Side-chain swaps in a minibinder against a Herpetosiphon barstar-domain protein

The binder covers a surface made up of a helix, the loop after it, part of a neighbouring sheet and the C-terminal end of the chain. That surface belongs to the target, a barstar (barnase inhibitor) domain-containing protein from Herpetosiphon.

Target sequence: MKLNNLARDPAQSGLYRVQASHIGRLLMGVQHHQLQIIELDGREISSKADLLHACAQALQFPSYVDHNWDALEEALNDLSWLETTGLIIIFYEADQLCRHDHGAWQIFCEIAQSCVEQWRSRGYVWSIWFSGLEYSQPELLDLAEVLDEPNLQA

Starting minibinder, 89 residues: GKEELISQLRELKGLDFEEKKERLKEIVAEAREKVANPGGVSQSEYILSRVFERFYDGNMANEKLSEKEKYEIIFSYIDEYVDEYDAMQ

Computed backbone of the complex, before any changes:
Amino acid sequence: MKLNNLARDPAQSGLYRVQASHIGRLLMGVQHHQLQIIELDGREISSKADLLHACAQALQFPSYVDHNWDALEEALNDLSWLETTGLIIIFYEADQLCRHDHGAWQIFCEIAQSCVEQWRSRGYVWSIWFSGLEYSQPELLDLAEVLDEPNLQA
Amino acid sequence: GKEELISQLRELKGLDFEEKKERLKEIVAEAREKVANPGGVSQSEYILSRVFERFYDGNMANEKLSEKEKYEIIFSYIDEYVDEYDAMQ
């Protein structure tokens, strides 16, 4: 897979694992002036409540968006208040939520995968890159292993 | 906007290796300043500056590579980024 396709091809959207040291290189390769980069600091996210608050702040949710799972899913599938045609979320230190509130982690991943599919069907890139999960989430593809980027292996 | 940073990176192509290193350090310092003091910096410029800072730091932290090898990789990625951007215009 070419790195450029992560920014251009909705078919390559997904939930991925990434090494923290690779994030800068990967973001440079996917920079698109219409693509929005959103960061979640997982060091501050250990519960459902933390996650909902962090998403609302990072994605600038309107005040009418309630803090519950259904409202989160609706907001992530709307995003009309953001002037963008594509989104990459970088979720740093995601193991905090995964370890401390595994139920919330699972629900979030289900919602996020649904968003990937919905935005793909609309022709938009929508992906999440998680760092800090190298040993705990083997079902997520590692970007370094699927990309034709030999320098990511160094 | 972010066009300023991209223009600075484009300028590197005409420089020899030591001049590229010197200029790159200046570009990184400017990006760090924009991240540290975001007042008057557009959102797209702030995000690109933060991304570029992480890119530089991540590559320079690779202790498996010599300093020269780190810079060669950085310049290869920068050239690829600029070429892709220019092709999209």

Nothing here is measured at the bench, as both the structures and the outcomes are computed predictions. Each variant is made from the running best and compared with it. At first that is the starting design, which the model cannot place on the target with confidence.

1. What does N62M, in a loop of the binder, do? Result: Predicted affinity decreases, and the starting design remains the running best. The swap replaces a small polar amide with a longer, nonpolar side chain. Neither design has a reliable position on the target, so contacts cannot explain the difference.

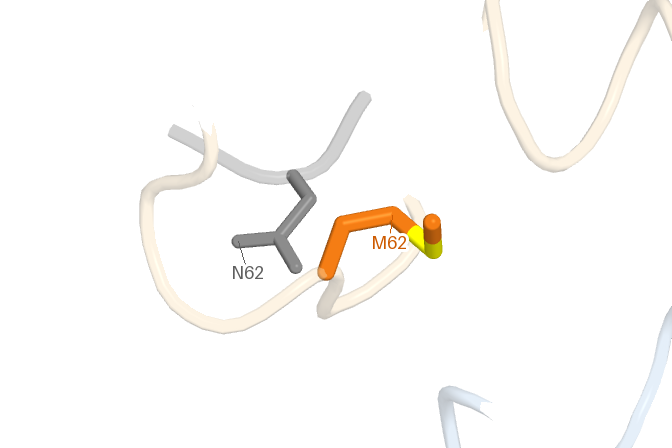
The N62M site, with the old binder laid onto the new pose, the old side chain gray and the new one orange; target residues, blue in the close-ups, are too distant to be drawn here. Each close-up shows one of several predicted models, with close polar atoms joined by dashes; the text goes by what most predictions agree on, which may be fewer bonds.

2. How does R54L/Y77F, in binder helices 3 and 4, fare? Result: The modelled interaction gets much stronger, and both swaps are carried forward. The binder now takes a definite position, with F77 against target R25 and M28, and L54 grazing target G24, L27, E39 and Y92. Shedding a charge and a hydroxyl probably makes this face easier to bury against the target helix, though the two contributions cannot be separated.

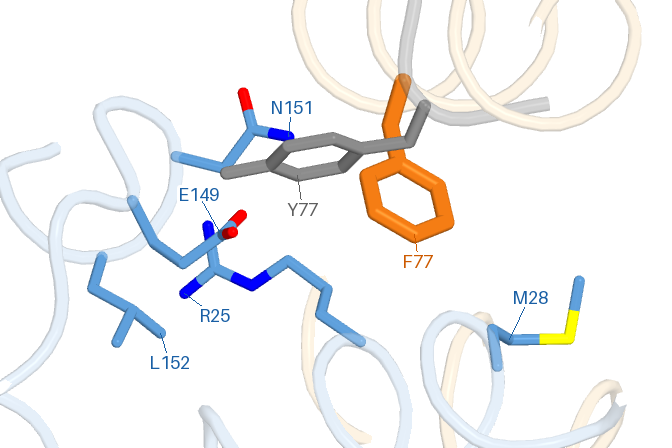
Y77F with target residues R25, M28, E149, N151 and L152.

3. What follows from I47Q in binder helix 3? Result: Predicted affinity increases, making this variant the running best. Isoleucine simply rests against target I37. Glutamine keeps that contact and adds hydrogen bonds to the backbone of target L35 and I37, so its amide seems to satisfy exposed backbone groups where the loop joins the strand. Elsewhere, binder N62 gains a hydrogen bond to the backbone of target A154.

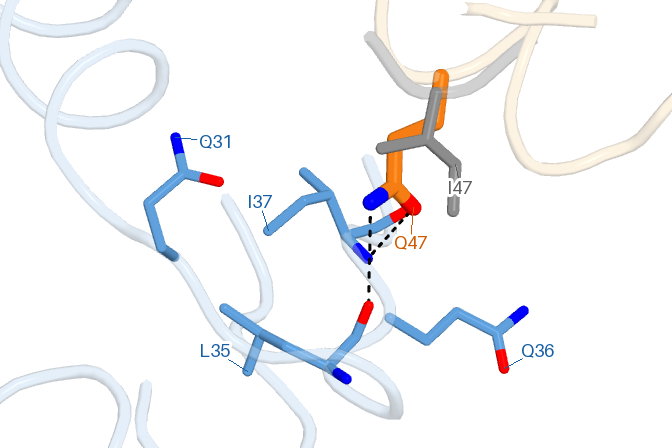
I47Q with target residues Q31, L35, Q36 and I37.

4. What is the effect of L54N in binder helix 3? Result: The modelled interaction becomes far weaker, so leucine stays. In place of leucine's light contacts with target I23, G24, L27, E39 and Y92, asparagine sits against G24 and hydrogen-bonds to its backbone. Binder K2 gains a bond to the backbone of target Q31, but binder Q47 loses its bond to target L35, and binder R50 its packing with target E39. The partly nonpolar patch appears to suit leucine better, despite the new hydrogen bonds.

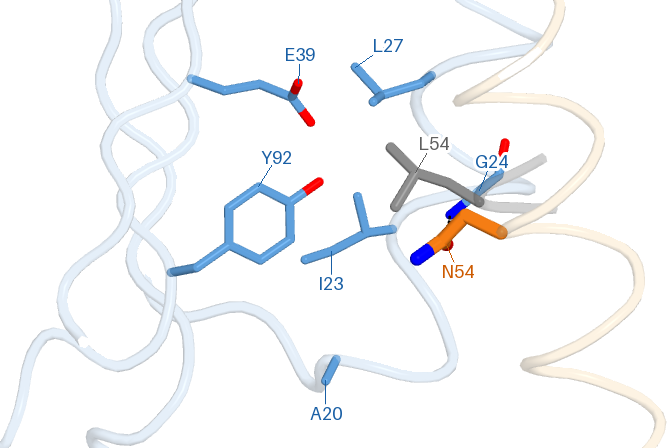
L54N with target residues A20, I23, G24, L27, E39 and Y92.

5. How does L48I/Y81K, in binder helices 3 and 4, compare? Result: Predicted affinity is about the same, and neither swap is kept. Binder position 48 loses a faint contact with target M28. The Y81 ring, which lies against M28, gives way to a lysine that only brushes target M28 and G29. In this background, neither original contact seems essential.

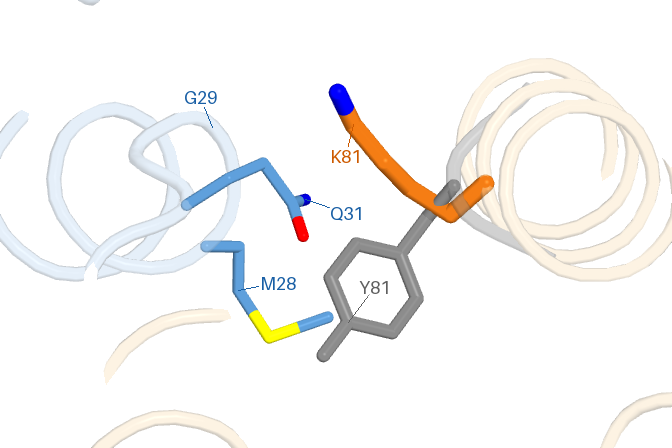
Y81K with target residues M28, G29 and Q31.

6. What happens with G58V/F77S, in binder helices 3 and 4? Result: Predicted affinity decreases sharply, leaving the running best in place. The model can no longer dock the binder reliably. Serine lacks the ring that covers target R25 and M28, and valine adds bulk where glycine just reaches target S21. Either swap, or both, could be responsible.

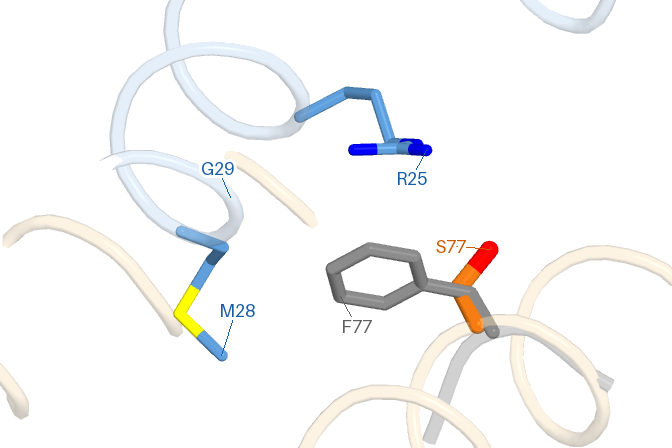
F77S, with the variant laid onto the earlier design's pose, beside target residues R25, M28 and G29.

7. What does Q47E do in binder helix 3? Result: A much weaker modelled interaction follows, and glutamine is retained. Glutamate loses the bonds to the backbone of target L35 and I37 and only skims target Q31. Although similar in shape to glutamine, it cannot donate a hydrogen bond when charged, and nearby target E39 may repel it. Binder R50 also stops packing with E39, and new contacts from binder I73 to target N151 and binder M88 to target H33 do not compensate.

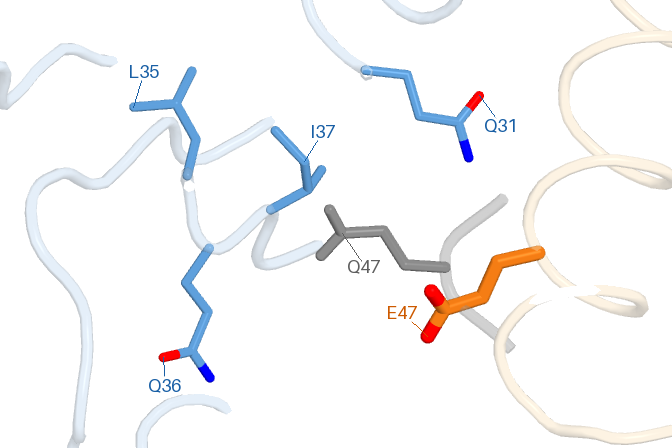
Q47E with target residues Q31, L35, Q36 and I37.

8. What about Q47F at the same binder position? Result: The modelled interaction gets weaker, and the swap is dropped. The ring lies against target I37 and E39 but cannot make glutamine's hydrogen bonds. Binder R50 loses its packing with E39, and binder N62 its bond to target A154, while binder K2 and I73 gain contacts with target Q31 and N151, respectively. Packing alone seems a poor substitute for the amide.

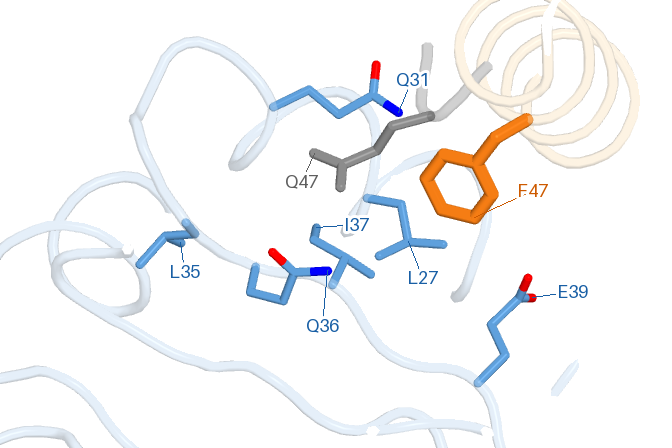
Q47F with target residues L27, Q31, L35, Q36, I37 and E39.

9. How does Q47H/F52L, both in binder helix 3, turn out? Result: There is a large decrease in predicted affinity, and the running best stands. Histidine still touches target I37 but makes neither backbone bond, while the smaller leucine loses phenylalanine's contact with target M28. Both losses may matter, and this variant cannot apportion them.

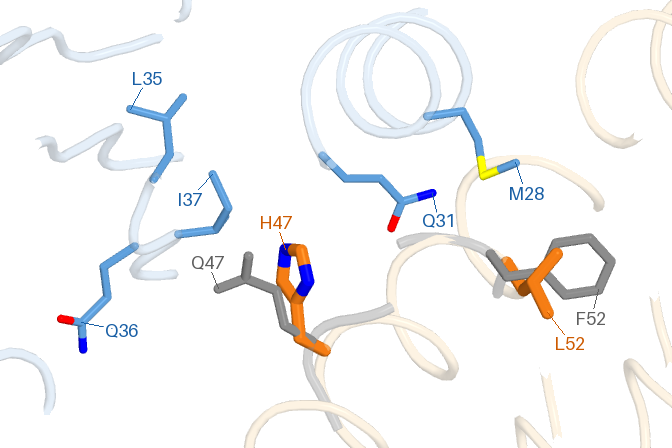
Q47H/F52L with target residues M28, Q31, L35, Q36 and I37.

10. What comes of R50K/G58L in binder helix 3? Result: The modelled interaction weakens greatly, so neither swap is kept. Lysine preserves the salt bridge to target E39 but not arginine's packing there. Leucine at 58 grazes target A20 and G24, whereas glycine is near S21. Binder L48 gains packing with target M28, but binder Q47 loses its packing with target I37, and binder N62 its bond to target A154. Extra bulk at 58 may shift the helix, or arginine's shape may matter beyond its charge.

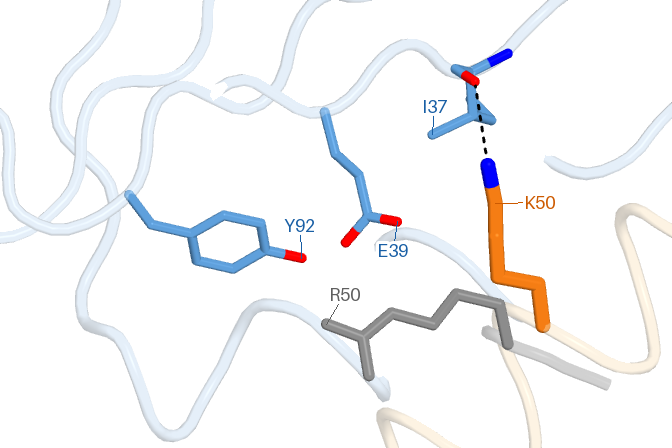
R50K with target residues I37, E39 and Y92.

11. What is the effect of Q43M in binder helix 3? Result: Predicted affinity hardly moves, and glutamine stays. Its marginal contact with target Q36 disappears, and methionine finds no lasting partner, which suggests a peripheral position. The bond from binder N62 to target A154 also goes, so it may contribute little.

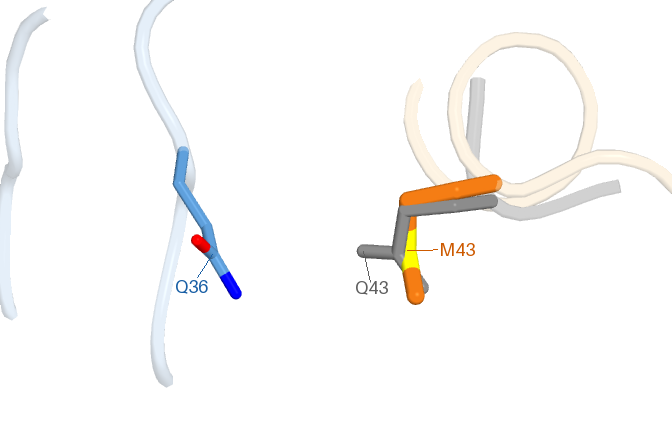
Q43M with target residue Q36.

12. How does Q47Y/L54T, in binder helix 3, fare? Result: Predicted affinity decreases, and the running best is unchanged. Tyrosine trades glutamine's backbone bonds for glancing contacts with target L27, I37 and E39. Threonine settles against target G24 without leucine's wider reach. Binder R50 loses its packing with target E39, although binder K2 gains hydrogen bonds to target Q31 and H32, and binder I73 meets target N151. The loss fits the earlier variants at both positions without isolating either swap.

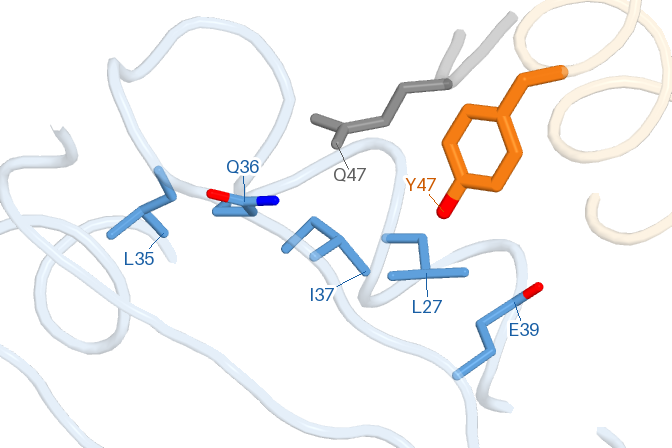
Q47Y with target residues L27, L35, Q36, I37 and E39.

13. What happens with N62Y/F77D, in a binder loop and helix 4? Result: The modelled interaction is far weaker, and both swaps are discarded. In the running best, N62 bonds to the backbone of target A154 and F77 covers target R25 and M28, but the variant has no trustworthy placement to compare. As with F77S, removing the ring is a plausible cause, though each comes with a second swap.

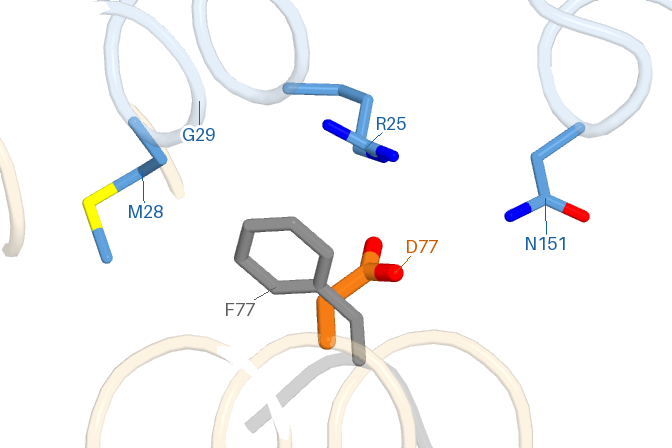
F77D, with the variant laid onto the earlier design's pose, beside target residues R25, M28, G29 and N151.

14. What does F55A/Y81K, in binder helices 3 and 4, do? Result: Predicted affinity falls steeply, so the running best holds. Binder F55 spans target G24, R25 and M28, whereas alanine reaches only G24. Lysine at 81 gives up target M28 and just brushes G29. Because Y81K is tolerated alongside L48I, F55A is the likelier cause, though losing both rings from M28 may compound the cost.

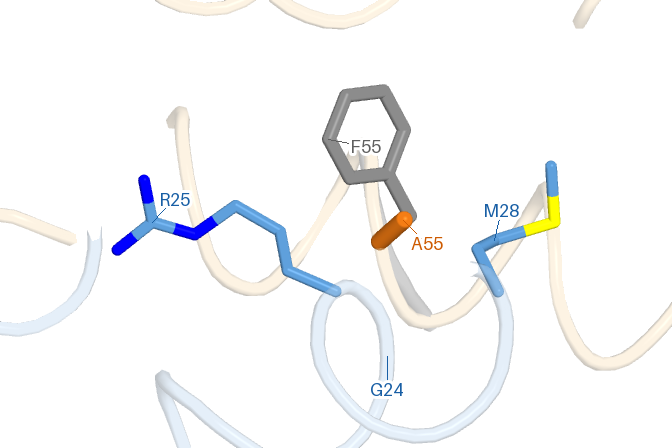
F55A with target residues G24, R25 and M28.

15. How does F55L/N59V, in binder helix 3, compare? Result: The modelled interaction gets stronger, and both swaps are kept. Leucine covers target G24, R25 and M28 as phenylalanine does, and valine leans on R25, where asparagine has no stable contact. Binder L48 now presses against target M28 and binder L65 against target A154. Binder F52 and F77 leave M28, with F77 picking up target N151. Better nonpolar coverage around R25 may explain the gain, but neither swap is tested alone.

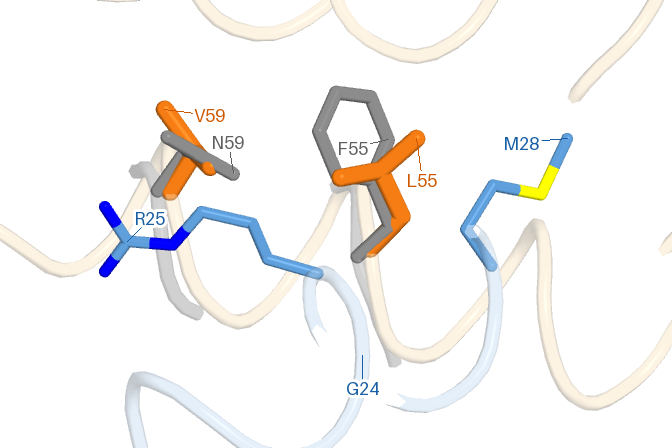
F55L/N59V with target residues G24, R25 and M28.

The best design overall is variant 15, which carries I47Q/R54L/F55L/N59V/Y77F. Its predicted affinity is far higher than that of the starting design, and its interface is modelled with confidence.

Final sequence: GKEELISQLRELKGLDFEEKKERLKEIVAEAREKVANPGGVSQSEYQLSRVFELLYDGVMANEKLSEKEKYEIIFSFIDEYVDEYDAMQ

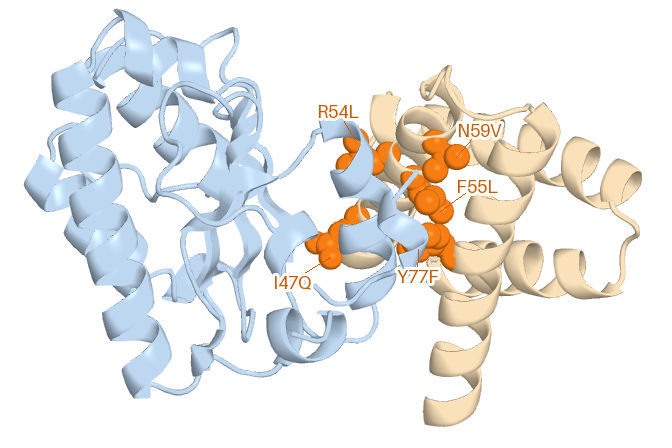
The whole final complex, with the target pale blue, the binder pale orange and the side chains that differ from the start as orange spheres.

The predictions favor a nonpolar binder face over the target helix. Binder L48, V51, L55, V59 and F77 together cover target G24, R25, L27 and M28, and leucine is the favored residue at 54. Position 55 accepts leucine or phenylalanine, both large enough to span the patch. Along the target strand, the preference is for specific polar partners: glutamine at binder 47 for the backbone of target L35 and I37, and arginine at binder 50 for target E39. Binder Y81, E84, Y85 and M88 surround target H32, and binder N62, L65 and I73 meet target A154, though these variants do not show that those contacts are required.

The predictions argue most directly against glutamate or phenylalanine at binder 47 and asparagine at 54. On the less certain evidence of paired swaps, they also disfavor histidine or tyrosine at 47, alanine at 55, bulky residues at 58, and small polar or acidic residues at 77.